Engineer: An arginine on a helix marks this site on the target, a bacterial NYN domain-containing protein, and the binder is a nanobody.

The target sequence: MNPHYIIDGYNFIYDIPRFRKAMDTTLELSRELLVSFLRGYLSVHKVKITLVFDGDAKSINQPQFRSDVRMSVVYSKYPQKADDLIKQIIERQKNKKSLFLVSKDTELITFSKHHGANVIAPFQFFSLAESHAGQDMMDQKYNPTLSEAELTEWLKIFGEDKSDSDDQQ

The starting binder: QVQLVETGGGLVQPGGSLKLSCAASGSTIDDYWMGWYRQAPGKQRELVATMLNESNKYSEDSVKGRFTISRDNAKNTVYLQMNSLKPEDTAVYYCNAWDFLENFKDYWGQGTQVTVSS

A model of the two together, with the target as the first chain:
Amino acid sequence: MNPHYIIDGYNFIYDIPRFRKAMDTTLELSRELLVSFLRGYLSVHKVKITLVFDGDAKSINQPQFRSDVRMSVVYSKYPQKADDLIKQIIERQKNKKSLFLVSKDTELITFSKHHGANVIAPFQFFSLAESHAGQDMMDQKYNPTLSEAELTEWLKIFGEDKSDSDDQQ
Amino acid sequence: QVQLVETGGGLVQPGGSLKLSCAASGSTIDDYWMGWYRQAPGKQRELVATMLNESNKYSEDSVKGRFTISRDNAKNTVYLQMNSLKPEDTAVYYCNAWDFLENFKDYWGQGTQVTVSS
Repeated sequence: MNPHYIIDGYNFIYDIPRFRKAMDTTLELSRELLVSFLRGYLSVHKVKITLVFDGDAKSINQPQFRSDVRMSVVYSKYPQKADDLIKQIIERQKNKKSLFLVSKDTELITFSKHHGANVIAPFQFFSLAESHAGQDMMDQKYNPTLSEAELTEWLKIFGEDKSDSDDQQ
Repeated sequence: QVQLVETGGGLVQPGGSLKLSCAASGSTIDDYWMGWYRQAPGKQRELVATMLNESNKYSEDSVKGRFTISRDNAKNTVYLQMNSLKPEDTAVYYCNAWDFLENFKDYWGQGTQVTVSS
């Protein structure tokens, strides 16, 4: 059974300096960078990813990402919030042994463990993924947070075609 | 793939009542967020009410106390009981099923017209 990761989107972004710094520019930038990173992870691993963000309070229109059979980018629907949606997903998934919450939120962690799901912290997930994906091009020399110029460069690569994951290799 | 068919719309006088039905086929609705949305001419589609179960249900303020969403999973059907209808409730009403577990897709019915007019 392949792992299924439920990722608490903004919680993940806040825990990882590279993505947190992108938020200083825009929230959209930070989400796009995270999605591109996760697509790189999918290119090497047989896993399923559900990335959850808070939706816009009153709009039924949310930013959309191109579909991938193994990755869903999902916004909570008003009036529910991301943590409500994550709890409902975890509670109702039938196969808990291959289900992983990716979050540092104590309430979500407690809920997830109570329902039999596994938990991994965002930094632990990122560190494992970064080691594998970046052995040749994302080595330790990029350990410092990206500059704005470097972030812009990454977004040009990912932002031109959201289906293009070559940069993550 | 779930298909949704709305029935029960029509012309009704202010203060009247209607009950809309949304029959689902192709999949059970047990693990779907079911909802009713409406769209008046020249306006964007807006949420009216949504539910997963009796513990997780919501109605918009403009209809709270007048409209009640309910479901009958044995009949694979969702309802909207609409009481104390007002002219501003005039719209096309759409049933929605949201798969929040597998593919996160929205499925929509064709809509049913509700007209509140003397």

How do they meet?

Analyst: Every structure and outcome here is a prediction, with no measured affinity behind it. Numbering is sequential along each chain, not by antibody convention. That arginine, target Arg92, meets binder Asp30, Asp31, Leu52, Phe100 and Leu101. From the binder's CDR3 loop, Trp98 and Phe104 cover a nonpolar patch of target Val74, Leu85 and Ile89, while binder Tyr58 reaches a target loop at Tyr78 and Pro79.

Engineer: With that binder as the parent sequence, what about tyrosine 58 to methionine, tryptophan 98 to aspartate and phenylalanine 100 to glutamine?

Analyst: The variant scores far below the parent sequence and cannot be placed reliably. It gives up rings that cover target Tyr78, Pro79, Val74, Leu85 and Ile89. Lost nonpolar packing is a likely cause, though no single replacement can be blamed.

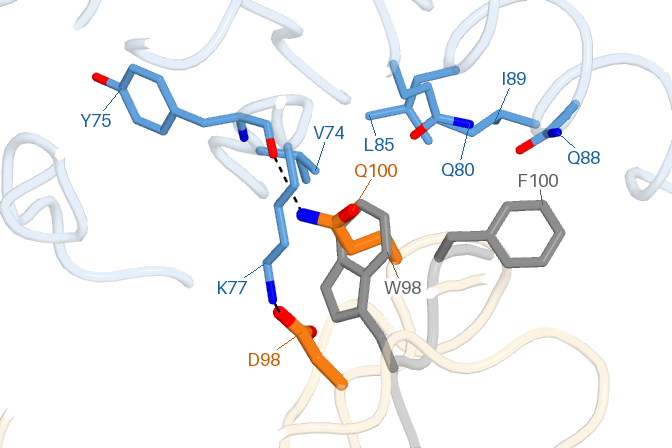
Binder phenylalanine 100 to glutamine and tryptophan 98 to aspartate, old side chains gray and new ones orange, with target Val74, Lys77 and Leu85 in blue. Only one of the repeated predictions is pictured each time, with dashes for its possible hydrogen bonds; the discussion ignores those that don't recur across predictions.

Engineer: And leucine 101 to tyrosine?

Analyst: That is computed to be strongly unfavorable. Leucine rests against target Ile89 and Arg92, with a backbone hydrogen bond to Gln93. Tyrosine contacts Arg92 and Gln93 and bonds to the arginine's backbone, but loses Ile89 and the original bond, perhaps because the larger ring sits differently.

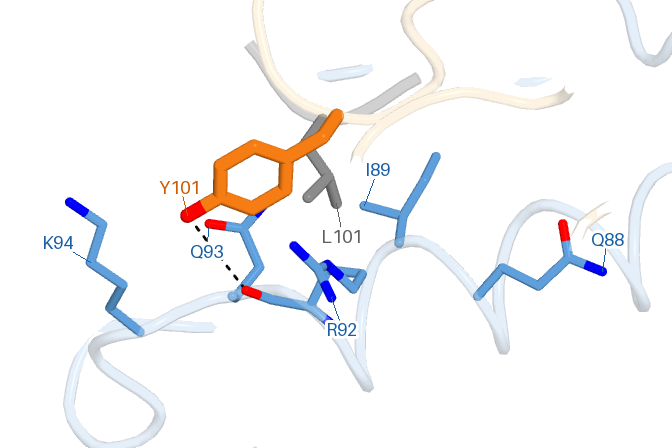
Binder leucine 101 to tyrosine, beside target Ile89, Arg92 and Gln93.

Engineer: How about tyrosine 58 to leucine, leucine 101 to isoleucine and glutamate 102 to arginine?

Analyst: Together they score far below the parent sequence, leaving the binding arrangement uncertain. Binder Glu102 forms a salt bridge with target Lys48, which arginine might repel. Losing the ring against target Tyr78 could also contribute.

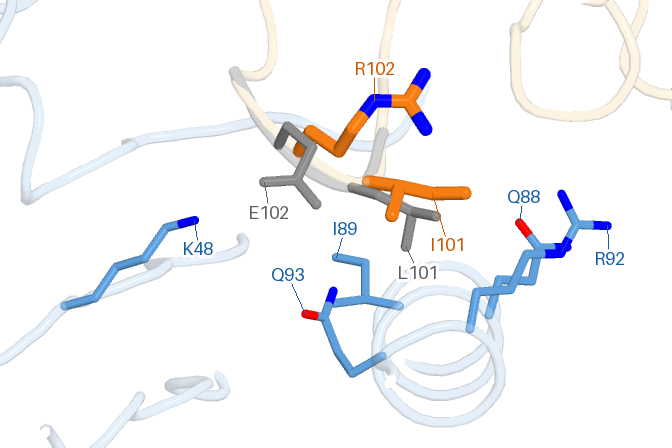
Binder leucine 101 to isoleucine and glutamate 102 to arginine, with target Lys48, Ile89 and Arg92.

Engineer: What does tryptophan 33 to asparagine do?

Analyst: It scores above the parent sequence and takes its place. Asparagine keeps the hydrogen bond to target Gln88 without the ring's packing. Binder Thr50 now meets target Pro79, while binder Phe100 loses target Leu85, and binder Leu101 loses target Ile89 and its backbone bond to Gln93. A smaller polar side chain may let the surfaces settle together more comfortably.

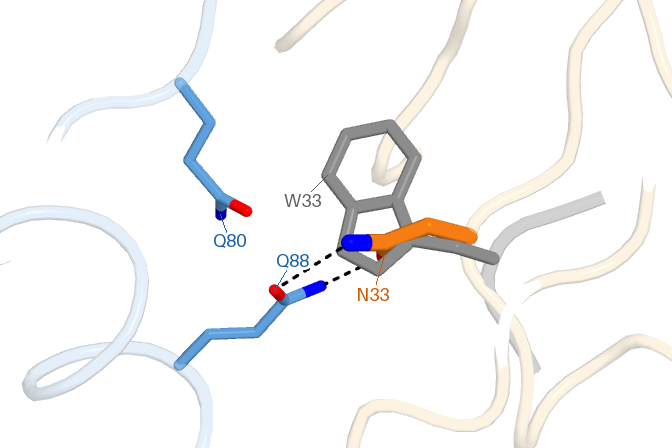
Binder tryptophan 33 to asparagine, near target Gln80 and Gln88.

Engineer: And tyrosine 58 to phenylalanine?

Analyst: It scores about level, so tyrosine stays. Both rings lie against target Tyr78 and Pro79, suggesting that the hydroxyl adds little in this parent sequence.

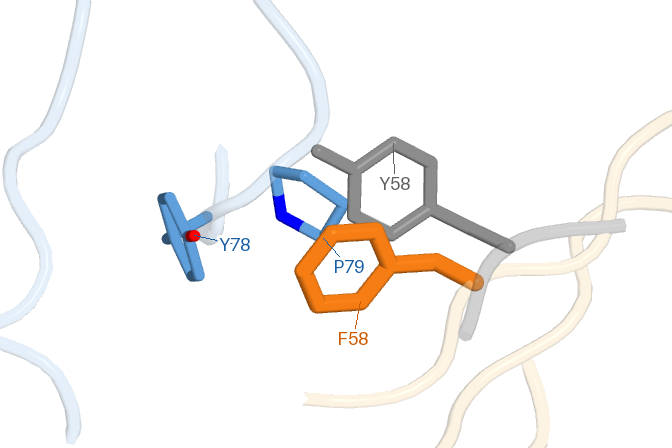
Binder tyrosine 58 to phenylalanine, beside target Tyr78 and Pro79.

Engineer: What about phenylalanine 100 to arginine?

Analyst: The replacement is computed to be highly unfavorable, and no dependable complex emerges. Phenylalanine lies along target Gln88 and Arg92. Arginine would put a positive charge beside another, probably a poor exchange for a ring that can cover the carbon stretches of those side chains.

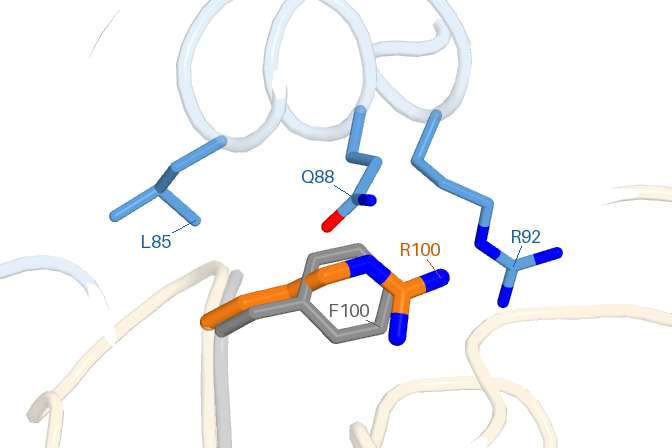
Binder phenylalanine 100 to arginine, with target Leu85, Gln88 and Arg92.

Engineer: How does asparagine 33 to tyrosine fare?

Analyst: It scores far below the parent sequence. The hydrogen bond to target Gln88 disappears, tyrosine only grazes target Lys77 and Gln80, and binder Thr50 leaves target Pro79. With both tyrosine and tryptophan behind asparagine, this position seems to prefer a compact hydrogen-bonding group.

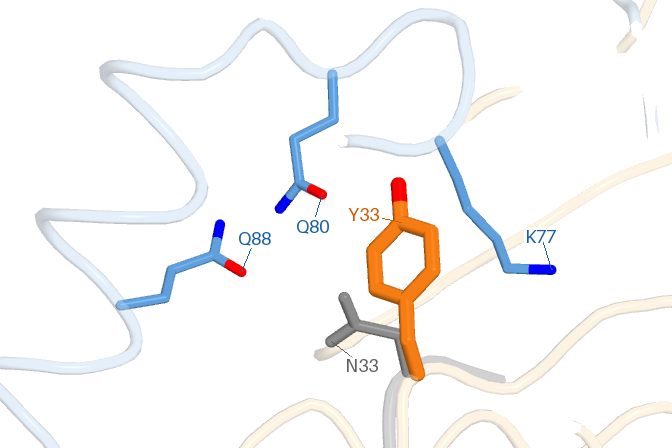
Binder asparagine 33 to tyrosine, near target Lys77, Gln80 and Gln88.

Engineer: And tryptophan 98 to asparagine?

Analyst: That is computed to be strongly unfavorable, with no trustworthy placement. Tryptophan spans target Val74, Lys77 and Leu85, linking strand, loop and helix. A small amide presumably cannot cover so broad a surface.

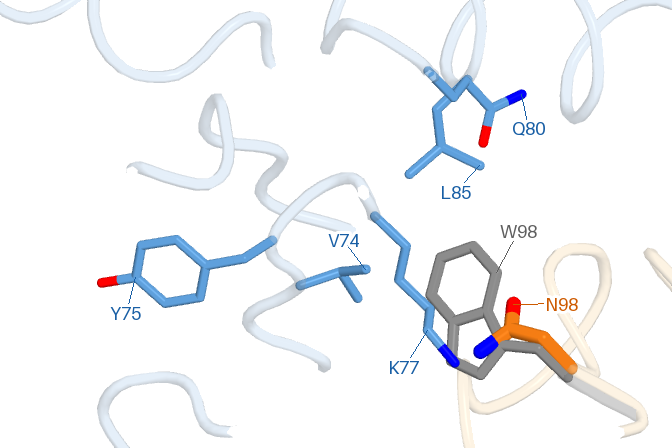
Binder tryptophan 98 to asparagine, overlaid on the parent sequence's pose, with target Val74, Lys77 and Leu85.

Engineer: What about leucine 52 to glycine, phenylalanine 104 to glutamine and aspartate 106 to asparagine?

Analyst: This variant scores below the parent sequence. Binder Phe104 contacts target Thr50, Ser72, Val74 and Ile89, whereas glutamine keeps only Val74. Asparagine reduces the salt bridge with target Lys77 to a hydrogen bond, and glycine gives up packing against target Gln80. Binder Phe100 also trades target Arg92 for Leu85 and Ile89. The individual costs cannot be separated.

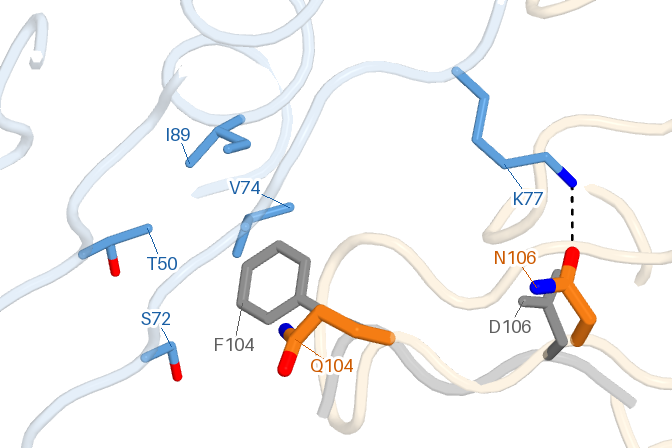
Binder phenylalanine 104 to glutamine and aspartate 106 to asparagine, with target Val74, Lys77 and Ile89.

Engineer: And aspartate 31 to serine, leucine 52 to asparagine and aspartate 106 to glutamine?

Analyst: The combination scores far below the parent sequence, and its position on the target is unresolved. It removes the charges that pair with target Arg92 and Lys77, plus the leucine against Gln80. Weaker attraction to this basic site is a plausible reason.

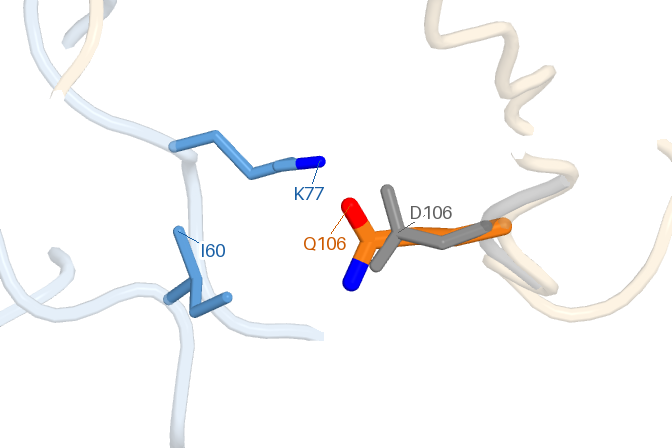
Binder aspartate 106 to glutamine, overlaid on the parent sequence's pose, with target Ile60 and Lys77.

Engineer: What does binder threonine 50 to aspartate do?

Analyst: It is computed to be very unfavorable and yields no reliable arrangement. Threonine sits against target Pro79, whose nonpolar ring offers a carboxylate no partner, so burying that charge is probably costly.

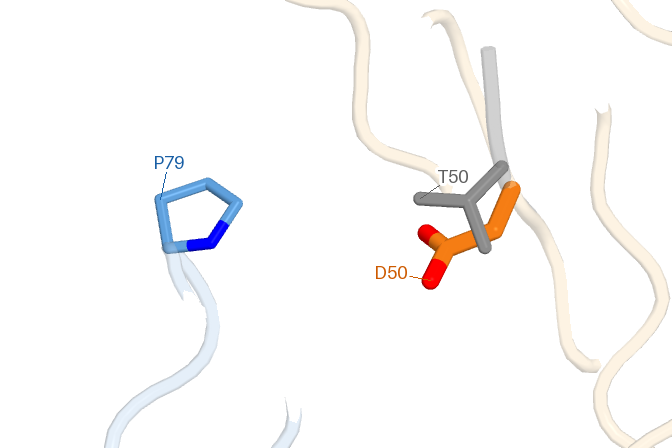
Binder threonine 50 to aspartate, beside target Pro79.

Engineer: How about aspartate 31 to phenylalanine, phenylalanine 100 to isoleucine and phenylalanine 104 to leucine?

Analyst: These score far below the parent sequence. At binder position 31, the salt bridge to target Arg92 gives way to a backbone hydrogen bond, and that arginine exchanges a bond with binder Asp30 for one with Asn33. Isoleucine retains target Gln88 and Arg92 and adds Leu85, but leucine reaches only target Val74. The lost charge and reduced strand coverage may outweigh the gains.

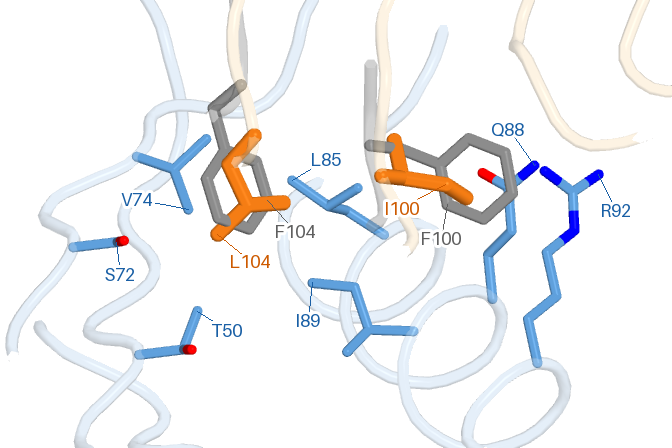
Binder phenylalanine 104 to leucine and phenylalanine 100 to isoleucine, with target Val74, Leu85 and Arg92.

Engineer: And aspartate 30 to serine, lysine 57 to isoleucine and leucine 101 to glycine?

Analyst: The set is computed to be unfavorable. Glycine merely brushes target Arg92 and Gln93, where leucine packs, and serine loses the backbone bond to Arg92. Binder position 57 has no lasting contact either way. New links from binder Asp31 and Asp99 to that arginine apparently do not compensate.

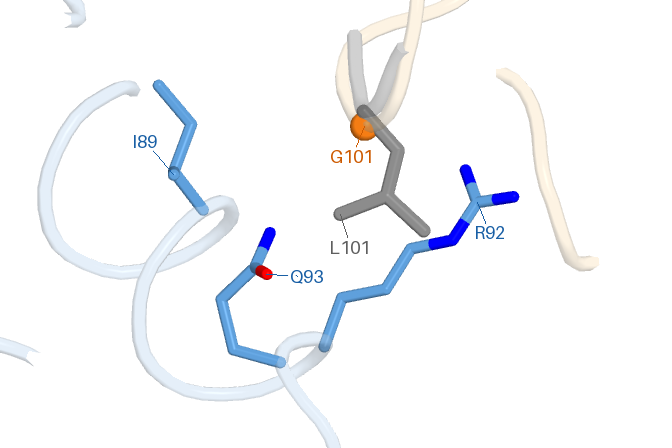
Binder leucine 101 to glycine, near target Ile89, Arg92 and Gln93.

Engineer: What about aspartate 30 to alanine, leucine 52 to isoleucine and tyrosine 58 to asparagine?

Analyst: They score roughly even with the parent sequence, which stays. Alanine preserves the backbone bond to target Arg92, and isoleucine still meets target Gln80. Asparagine keeps target Pro79 but not Tyr78, and binder Thr50 loses Pro79. Those losses appear tolerable in this combination.

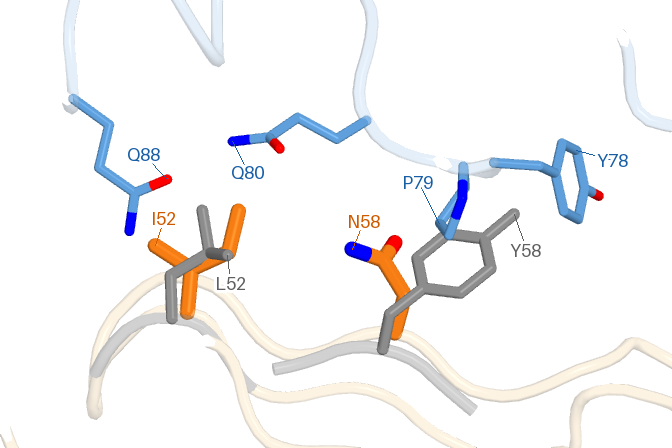
Binder tyrosine 58 to asparagine and leucine 52 to isoleucine, with target Tyr78, Pro79 and Gln80.

Engineer: And asparagine 96 to glutamate, phenylalanine 100 to threonine and phenylalanine 104 to leucine?

Analyst: This variant scores far below the parent sequence, without a convincing bound structure. Binder Asn96 hardly reaches target Lys77, while the phenylalanines cover the target's helix and strands. Shrinking both likely hurts, though glutamate could too.

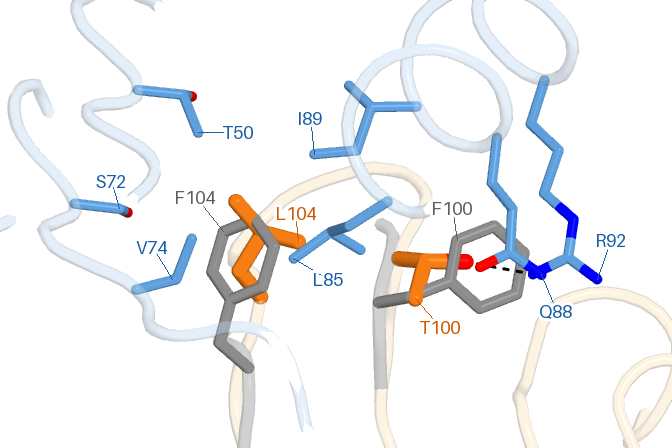
Binder phenylalanine 104 to leucine and phenylalanine 100 to threonine, with target Val74, Gln88 and Arg92.

Engineer: How about leucine 52 to methionine, tyrosine 58 to tryptophan and glutamate 102 to tyrosine?

Analyst: The variant is computed to be favorable and becomes the parent sequence. Tryptophan keeps target Tyr78 and Pro79, possibly covering them more fully. Methionine only skims target Gln80 and Gln88, and binder position 102 goes from grazing target Ser72 to no stable contact. Binder Leu47 loses target Tyr78, and binder Glu60 its salt bridge with target Lys58. The contacts neither explain the gain well nor single out a replacement.

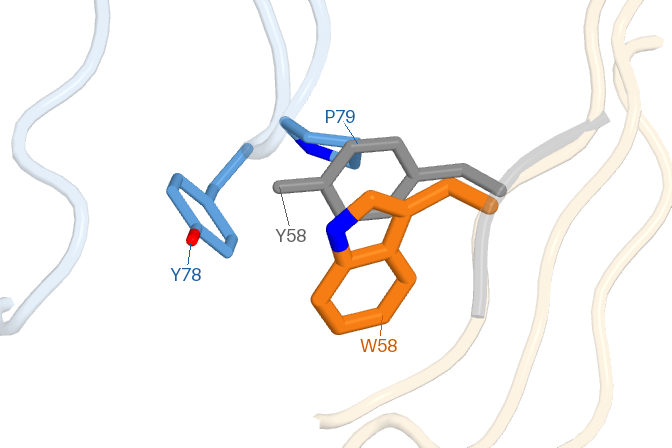
Binder tyrosine 58 to tryptophan, beside target Tyr78 and Pro79.

Engineer: And phenylalanine 100 to glutamine alone?

Analyst: It scores far below the new parent sequence and cannot be positioned with confidence. The ring against target Gln88 and Arg92 is gone. Since neutral glutamine suffers as arginine does, lost packing probably matters apart from any charge repulsion.

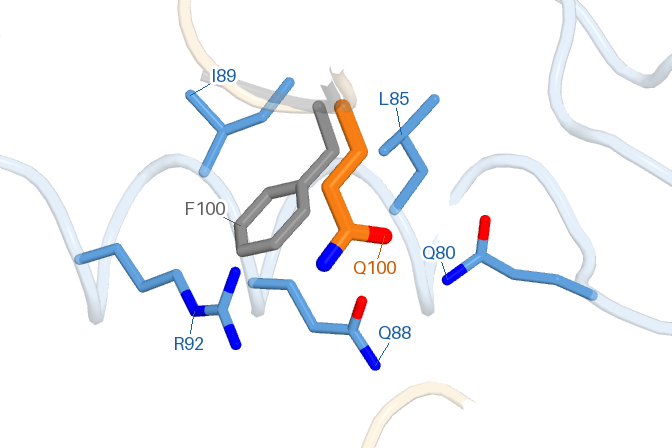
Binder phenylalanine 100 to glutamine, with target Leu85, Gln88 and Arg92.

Engineer: Which design is best overall?

Analyst: The one carrying Asn33, Met52, Trp58 and Tyr102, which scores far above the start and has a confidently predicted interface.

Its sequence: QVQLVETGGGLVQPGGSLKLSCAASGSTIDDYNMGWYRQAPGKQRELVATMMNESNKWSEDSVKGRFTISRDNAKNTVYLQMNSLKPEDTAVYYCNAWDFLYNFKDYWGQGTQVTVSS

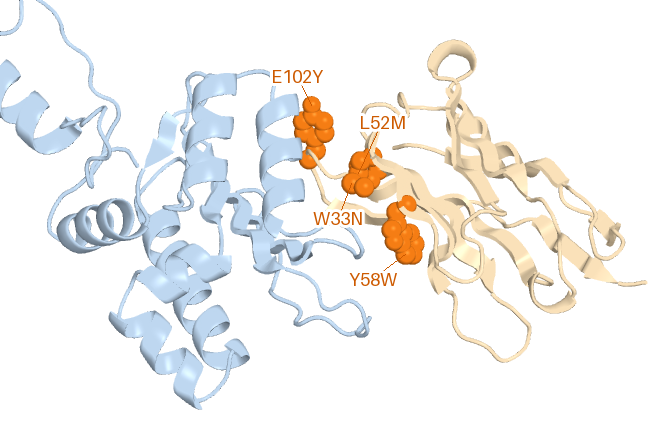
The whole final complex, with the target pale blue, the binder pale orange and side chains that differ from the start as orange spheres.

Engineer: What does this target want from a binder?

Analyst: The predictions favor an aromatic CDR3, with Trp98 across target Val74, Lys77 and Leu85, and Phe100 against target Gln88 and Arg92. Binder Leu101 suits the neighboring Arg92 and Gln93 of the target. Binder Phe104 over the strands and an acidic Asp106 opposite target Lys77 also look useful, though that evidence comes from combined replacements.

Elsewhere, they favor compact, polar Asn33 bonding to target Gln88, and uncharged binder Thr50 against target Pro79. Binder position 58 is more permissive, with tryptophan in the best combination. They argue against polar replacements at binder positions 98 and 100, bulky rings at 33, tyrosine at 101 and aspartate at 50.